# Editing a nanobody against a bacterial GST N-terminal domain-containing protein

Our target is a GST N-terminal domain-containing protein from bacteria.

Target sequence: MSMLTLYVKTGCPYCAKVLAAVEELGLTIEEKNIADDAVAEELISLGGKRQVPYLVDSERSVAMYESDDIVDYLREHYGTNPMETEGETKPAHNGEEL

Starting nanobody, numbered sequentially along the chain: EVQLVESGGGVVQPGRSLRLSCAASGFTISDYNMHWVRQAPGKGLEWIGNIIKNGLPLYNPSLKSLVTISRDDSTNTLYLQMNSLRAEDTAIYYCARGGADYYGYGYAYWGKGTLVTVSS

Modelled complex:
């Protein structure tokens, strides 16, 4: 049973960025695709926006939007060593699905 | 009629704790994902966390260590416990019912909010 769930859309480059980090870290993640209307409704009810990627970490009781924040979170909590402090000043930009 | 009424706000000193309540009527609170969000003066809305239908709380990671969300199904009331309050926690706090709607809003129903001011 996976404790990590990622809401995605096929072809989304922000989702692909997160999934690449998941693979790099060797994590198991459940993907839920909002092409299914029921999944899209679930996402909106959980996070409040029709936006991907969205991460739920049930073990740690957290959830978040924004691909860069998700990648930073995964590296911080599931990585071996912290990365250098880079790129945190980027404009807050939501995912593309609204 | 669906209504959400927040209470428990007020002026508190830094370092103190405060529990906010959200009384729900017109629906059974355990049938929905229920959310807390806040808006600091001059800022946008910040999601604090929720409690989903099965009772699992999920939090904004930046706030997880400071807050606890719970629900009392027998009184149909949502709670937000806040600890170690700081000046930046000054905000209007809202509860909201989660759910997809026709217009794409995730929070079709909101309370009026309760003001929390953290000041020494």
């Amino acid at each position: 049973m996976s404790m990590l769930t990622l809401y995605v859309k096929t072809g989304c480059p922000y989702c692909a960025k997160v999934l690449a980090a998941v693979e790099e870290l060797g994590l198991t993640i459940e993907e839920k695709n909002i092409a299914d209307d029921a999944v899209a409704e679930e996402l909106i009810s959980l996070g409040g926006k029709r936006q991907v990627p969205y991460l739920v970490d049930s073990e740690r009781s957290v959830a978040m939007y924004e691909s860069d924040d998700i990648v930073d979170y995964l590296r911080e909590h599931y990585g071996t060593n912290p990365m250098e402090t880079e790129g945190e000043t980027k404009p807050a930009h939501n995912g593309e699905e609204l | 009629e669906v209504q959400l009424v927040e209470s428990g706000g007020g002026v508190v000193q830094p370092g103190r704790s405060l529990r906010l309540s959200c009384a729900a009527s017109g629906f059974t609170i355990s049938d929905y994902n229920m959310h807390w969000v806040r808006q600091a003066p001059g800022k946008g809305l910040e999601w604090i966390g929720n409690i989903i239908k099965n009772g699992l709380p999920l939090y904004n990671p930046s706030l997880k260590s400071l807050v606890t969300i719970s629900r009392d199904d027998s009184t149909n009331t949502l709670y937000l416990q806040m600890n170690s309050l700081r000046a930046e926690d000054t905000a209007i706090y809202y509860c909201a019912r989660g759910g997809a709607d026709y217009y794409g809003y995730g929070y079709a129903y909101w309370g009026k909010g309760t003001l929390v001011t953290v000041s020494s």

Every structure and binding effect here is a computer prediction, not a measurement.

## 1. Mutant N54D, L56M, G98D

We begin with N54D and L56M in CDR2 and G98D in CDR3, and their predicted effect is unfavorable for binding. Position 54 has no lasting contact before or after. M56 settles against target S58, and D98 hydrogen-bonds to and rests on target S45, while binder N33 stops packing there. We cannot separate these edits, and the starting nanobody remains our working design.

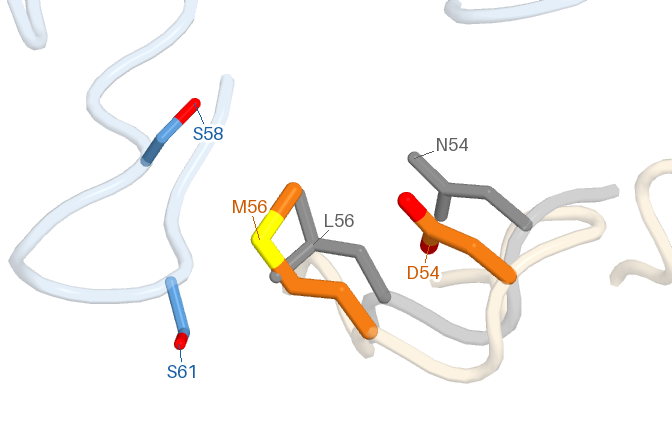
L56M and N54D with target S58 and S61, showing old side chains in gray, new ones in orange and target residues in blue. Dashes in these pictures mark polar contacts in a single prediction; some don't hold up in repeat predictions, and the text doesn't count them.

## 2. Mutant Y107H

Here Y107H, in CDR3, sharply lowers predicted binding. The tyrosine lies against target G48, and with histidine no reliable binding arrangement emerges. Glycine leaves its backbone exposed, and the larger ring may cover it better.

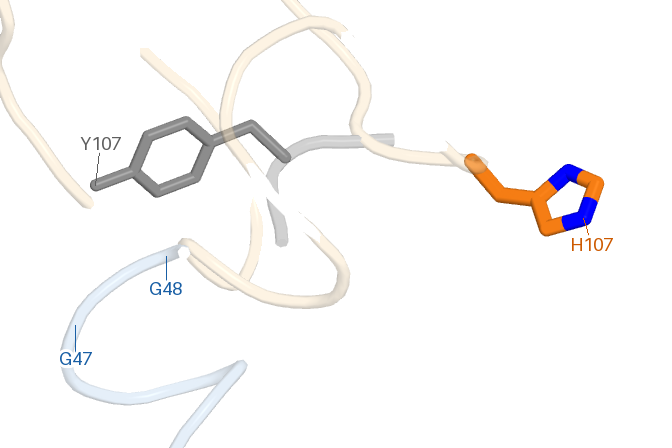
Y107H laid onto the working design's pose, with target G47 and G48.

## 3. Mutant N50Y

With N50Y, interaction with the target is expected to be strongly disfavored. This CDR2 asparagine hydrogen-bonds to the backbone of target L46. The mutant cannot be placed with confidence, perhaps because tyrosine needs more room than the site offers.

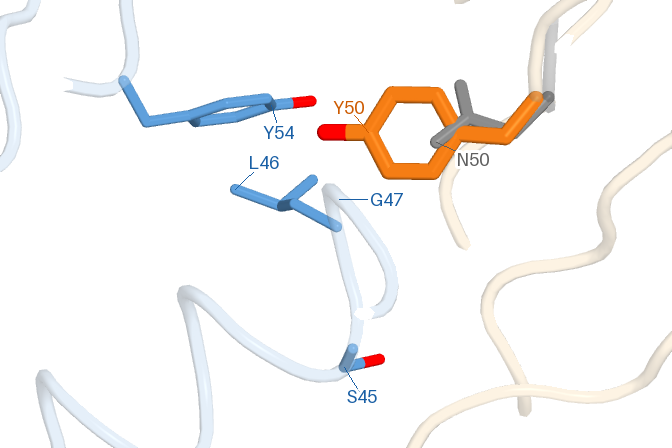
N50Y laid onto the working design's pose, with target S45, L46, G47 and Y54.

## 4. Mutant N33T, P57F, G106M

Should we adopt N33T, P57F and G106M, the target is predicted to be held far more weakly. N33, in CDR1, hydrogen-bonds to target S45, whereas binder P57 only grazes target S61, and binder G106 skims target I44 and G48. The mutant's placement is uncertain, and we cannot single out a culprit.

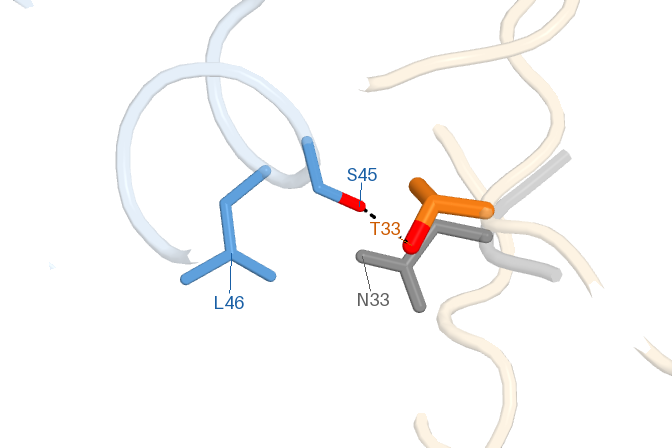
N33T with target S45 and L46.

## 5. Mutant Y59F

Next is Y59F, and the computed verdict is destabilizing for binding. With either ring, this CDR2 residue pairs its backbone with target S61 and A63 and packs against that serine. Binder P61 even gains contact with target Y73, so the contacts do not explain the cost of removing the hydroxyl.

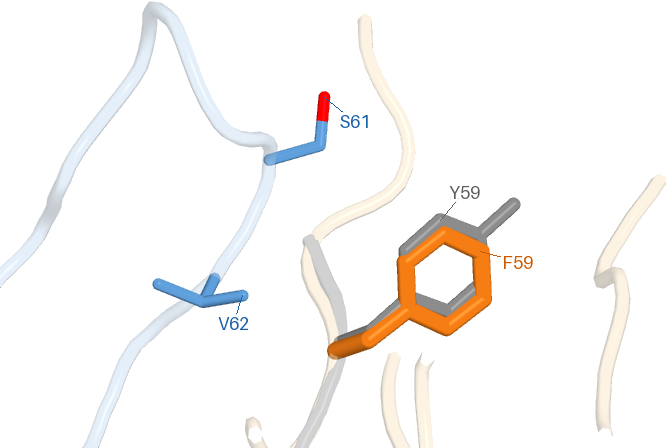
Y59F with target S61 and V62.

## 6. Mutant G106L

Once G106L is introduced in CDR3, the modelled interaction weakens. Glycine hardly reaches target I44 and G48, while leucine leans on G48. However, binder N33 loses its packing against target S45, so the new contact may come at the expense of a more useful one.

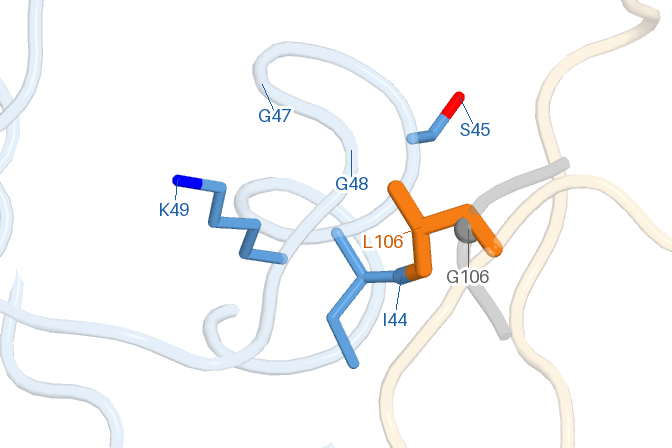
G106L with target I44, S45, G47, G48 and K49.

## 7. Mutant Y107K

For Y107K, the predicted effect is highly unfavorable for binding. A flexible, charged chain replaces the ring on target G48, and the nanobody finds no convincing position. As with histidine, the tyrosine's broad face may be what is missing.

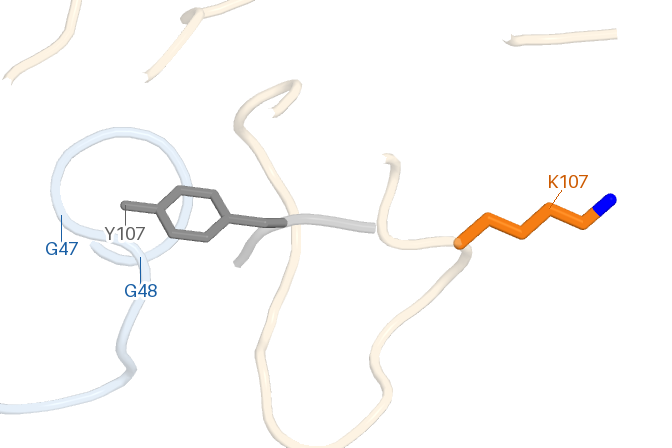
Y107K laid onto the working design's pose, with target G47 and G48.

## 8. Mutant Y107Q

Here Y107Q greatly lowers computed binding. Glutamine keeps no consistent contact where tyrosine covers target G48. Taken with histidine and lysine, this suggests that, in the current loop, a capacity for hydrogen bonding cannot substitute for tyrosine's packing.

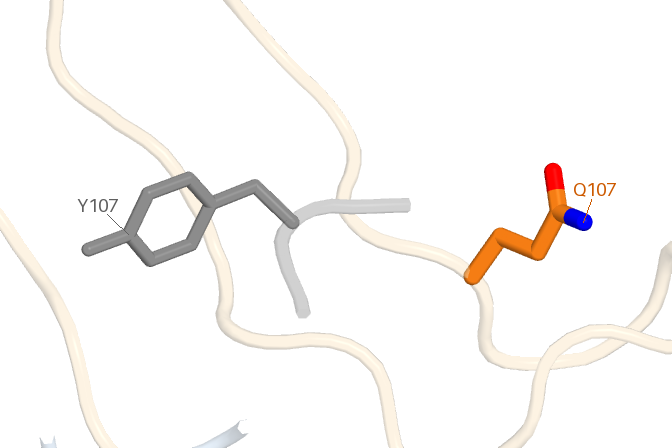
Y107Q with the old binder laid onto the new pose and no target residue close enough to draw.

## 9. Mutant G99Y

With G99Y, interaction is predicted to be heavily disfavored. This CDR3 glycine just brushes target I44 and S45, and the mutant yields no trustworthy complex. Tyrosine may crowd the target helix, or the loop may need glycine's backbone freedom.

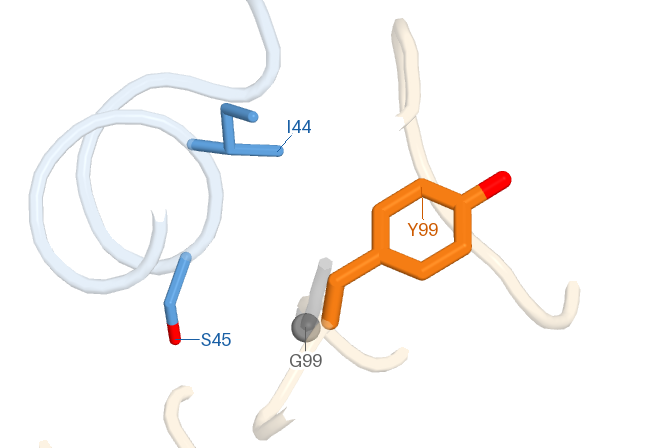
G99Y with target I44 and S45.

## 10. Mutant N33T

Should we adopt N33T alone, the expected hold on the target is much weaker. Asparagine packs against target S45 and hydrogen-bonds to its backbone and side chain. Threonine only skims target S45 and L46, the nanobody shifts, and binder L58 loses its packing on target A63. The shorter, branched side chain probably lacks the reach to preserve those bonds.

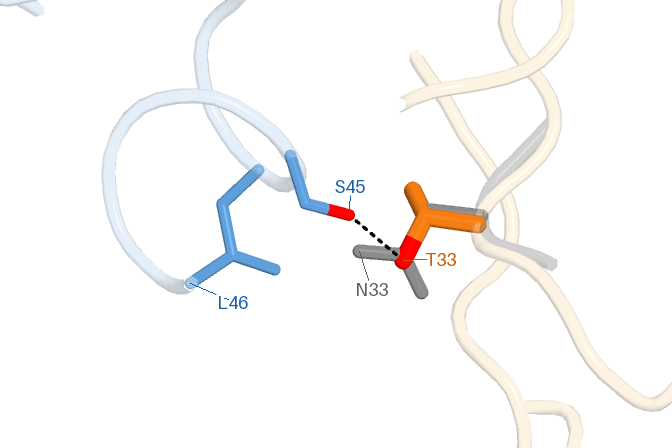
N33T with target S45 and L46.

## 11. Mutant N50V

Now take N50V, where the computed verdict is stabilizing for binding. Valine gives up the hydrogen bond to the backbone of target L46 and scarcely meets that residue, but binder L58 gains packing on target V62. Recalling the tyrosine tried here, we can infer that compact size matters more than that bond. N50V enters the working design.

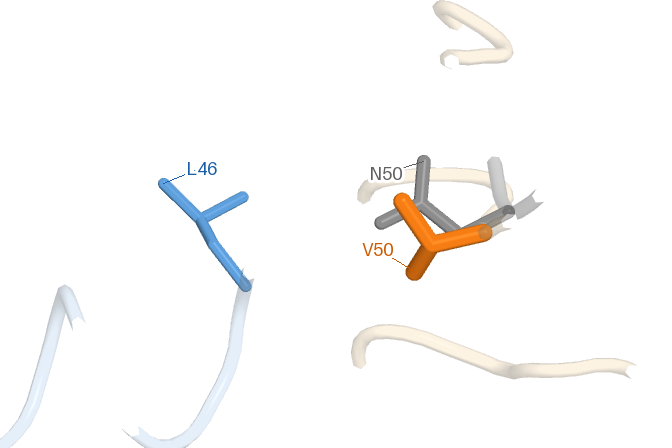
N50V with target L46.

## 12. Mutant L58T

Once L58T is introduced, the predicted interaction weakens dramatically. This CDR2 leucine spreads across the target's strand residues V56, S61, V62 and A63. With threonine, placement becomes unreliable, plausibly because a shorter, more polar side chain cannot cover that largely nonpolar patch.

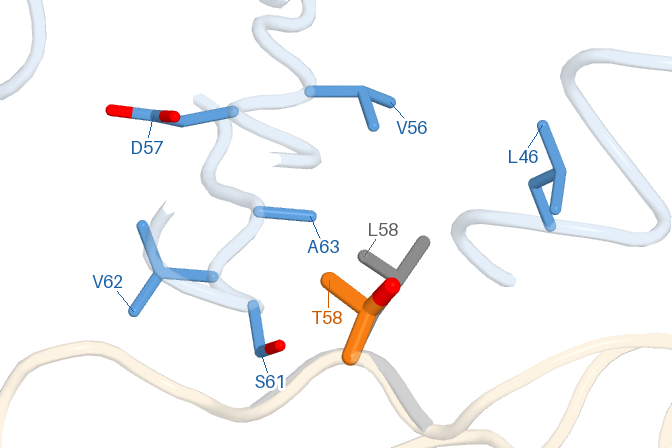
L58T laid onto the working design's pose, with target residues including V56, S61, V62 and A63.

## 13. Mutant N33Y, L58Y, G99Y

For N33Y, L58Y and G99Y together, the computed effect is very unfavorable for binding. Large rings replace the asparagine bonded to target S45, the leucine on the target strands and the glycine beside target I44. No dependable complex results. G99Y was already damaging alone, so we learn little about the other edits.

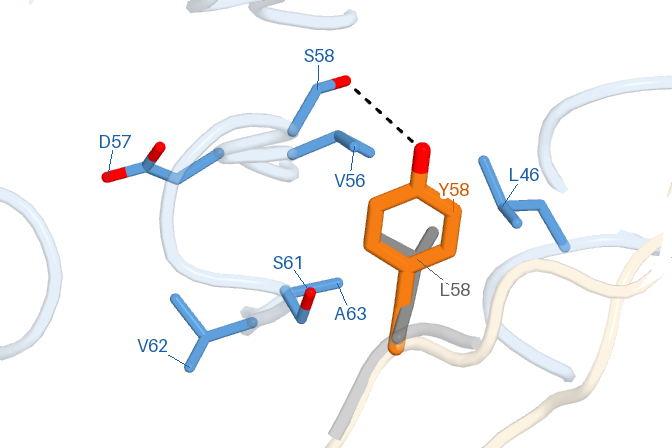
L58Y with target residues including L46, V56, S61, V62 and A63.

## 14. Mutant G98I

Here G98I raises predicted binding. Glycine merely grazes target S45, whereas isoleucine packs against target G48. Meanwhile, binder G106 loses its backbone hydrogen bond with that glycine, and binder Y107 stops resting on it. Isoleucine appears to take over the tyrosine's job. The working design now carries N50V and G98I.

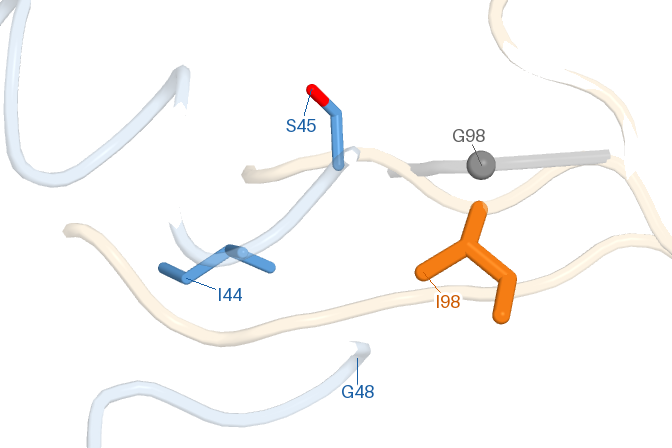
G98I with target I44, S45 and G48.

## 15. Mutant H35Y

With H35Y, interaction is expected to be severely disfavored. This CDR1 histidine hydrogen-bonds to the backbone of target S45 and packs against target L46. Tyrosine keeps those contacts and adds a bond to the L46 backbone, but binder A100 comes off target E41. The larger ring may disturb the surrounding fit, though the contacts hardly explain so large a loss.

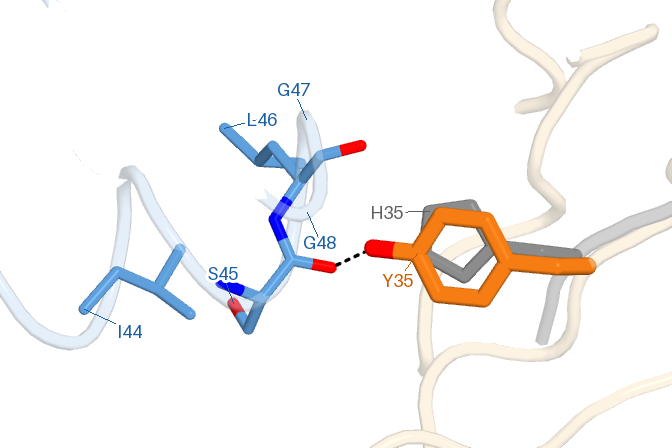
H35Y with target residues I44 through G48.

## 16. Mutant G104M

Should we adopt G104M, the target is predicted to be held more weakly. This CDR3 glycine lightly touches target I44 and R50. Methionine finds no stable partner, and binder A100 loses its packing on target I44, hinting that the loop rearranges for no gain.

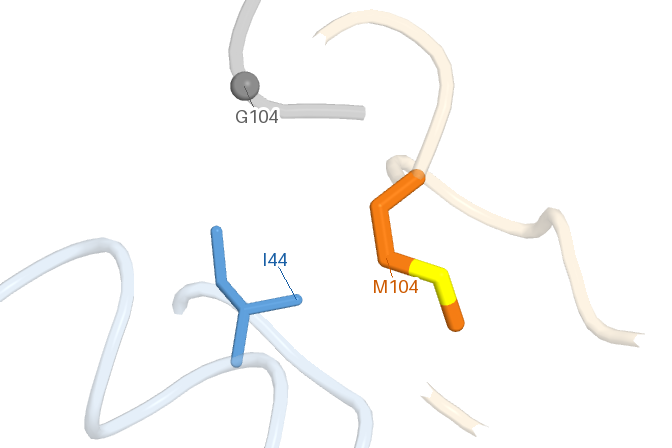
G104M with target I44 and the old binder laid onto the new pose.

## 17. Mutant A100V

We turn to A100V, and the computed verdict is roughly neutral for binding. At this CDR3 position, alanine and valine both sit against target E41 and I44. The extra bulk seems tolerated but finds no new partner, so the working design keeps alanine.

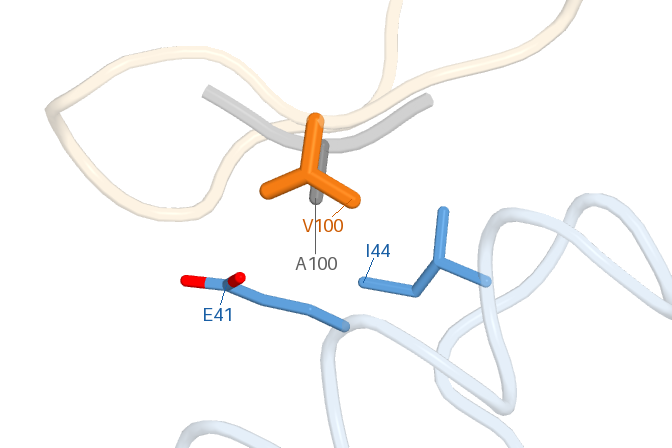
A100V with target E41 and I44.

## 18. Mutant N33H, G104M, Y107S

Once N33H, G104M and Y107S are introduced, the modelled interaction weakens. H33 rests against target S45 and L46 without asparagine's hydrogen bonds. Neither M104 nor S107 engages the target steadily, and by now Y107 does not either. G104M is unfavorable alone and may contribute, but we cannot apportion the loss.

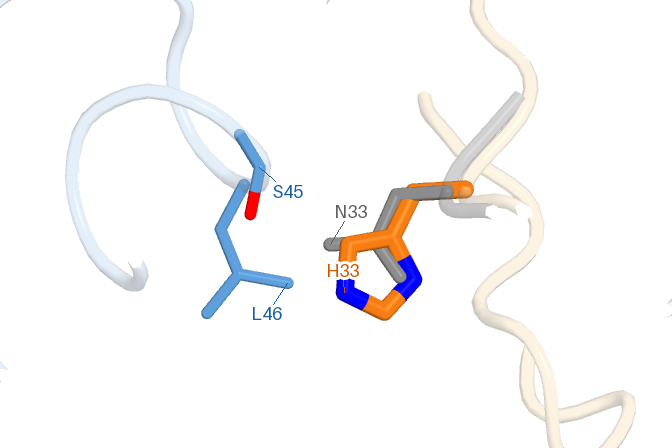
N33H with target S45 and L46.

## 19. Mutant N33H, I52T, G106L

For N33H, I52T and G106L, the predicted effect is favorable for binding. H33 trades the hydrogen bonds with target S45 for bonding to target E42, and packs against E42, S45 and L46. Position 52, in CDR2, stays marginal to target L46. L106 settles on target I44, while binder A100 loses target E41.

Notice that G106L was unfavorable alone in the starting nanobody, where it met target G48 instead. Its surroundings may matter, but no edit here can take sole credit. All three join the working design.

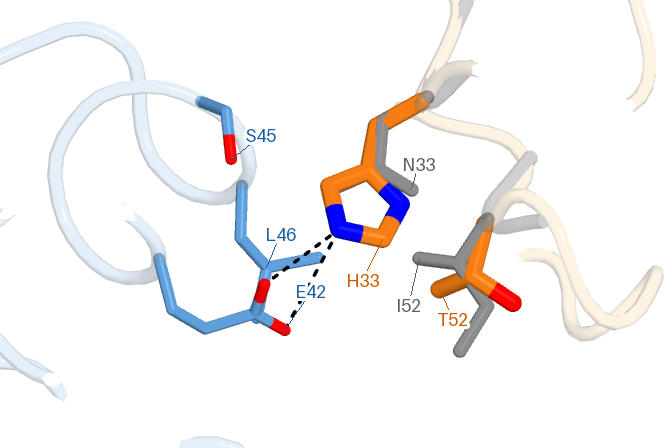
N33H and I52T with target E42, S45 and L46.

## What this target wants from a binder

Our best design combines N33H, N50V, I52T, G98I and G106L. It is predicted to bind far better than the start, with a confidently modelled interface.

Final sequence: EVQLVESGGGVVQPGRSLRLSCAASGFTISDYHMHWVRQAPGKGLEWIGVITKNGLPLYNPSLKSLVTISRDDSTNTLYLQMNSLRAEDTAIYYCARIGADYYGYLYAYWGKGTLVTVSS

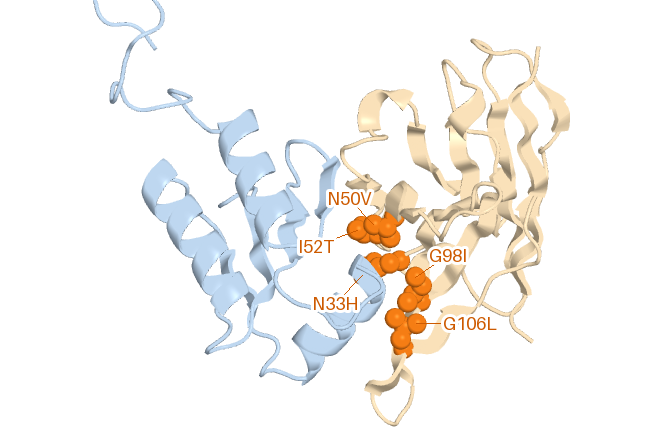
The whole final complex, with the target pale blue, the binder pale orange and side chains that differ from the start as orange spheres.

Along the target helix, the predictions favor hydrogen-bonding side chains of suitable reach. Binder H35 meets the backbone of target S45, and position 33 offers either asparagine to that serine or, in the final combination, histidine to target E42. Nonpolar CDR3 side chains complete this patch, with I98 on target G48, and A100 and L106 on target I44.

On the target strands, they favor leucine at binder position 58 and tyrosine at 59, whose backbone pairs with target S61 and A63. The framework adds W47 on target A63, P61 on target V62 and M64, and K64 on target R60 and V62, although no mutant tests these.

The predictions argue against threonine at binder positions 33 or 58, tyrosine at 35, 50 or 99, methionine at 104, and replacing Y107 while it still covers target G48. Around the main contacts, they favor compact residues: valine at 50 and glycine at 99 and 104.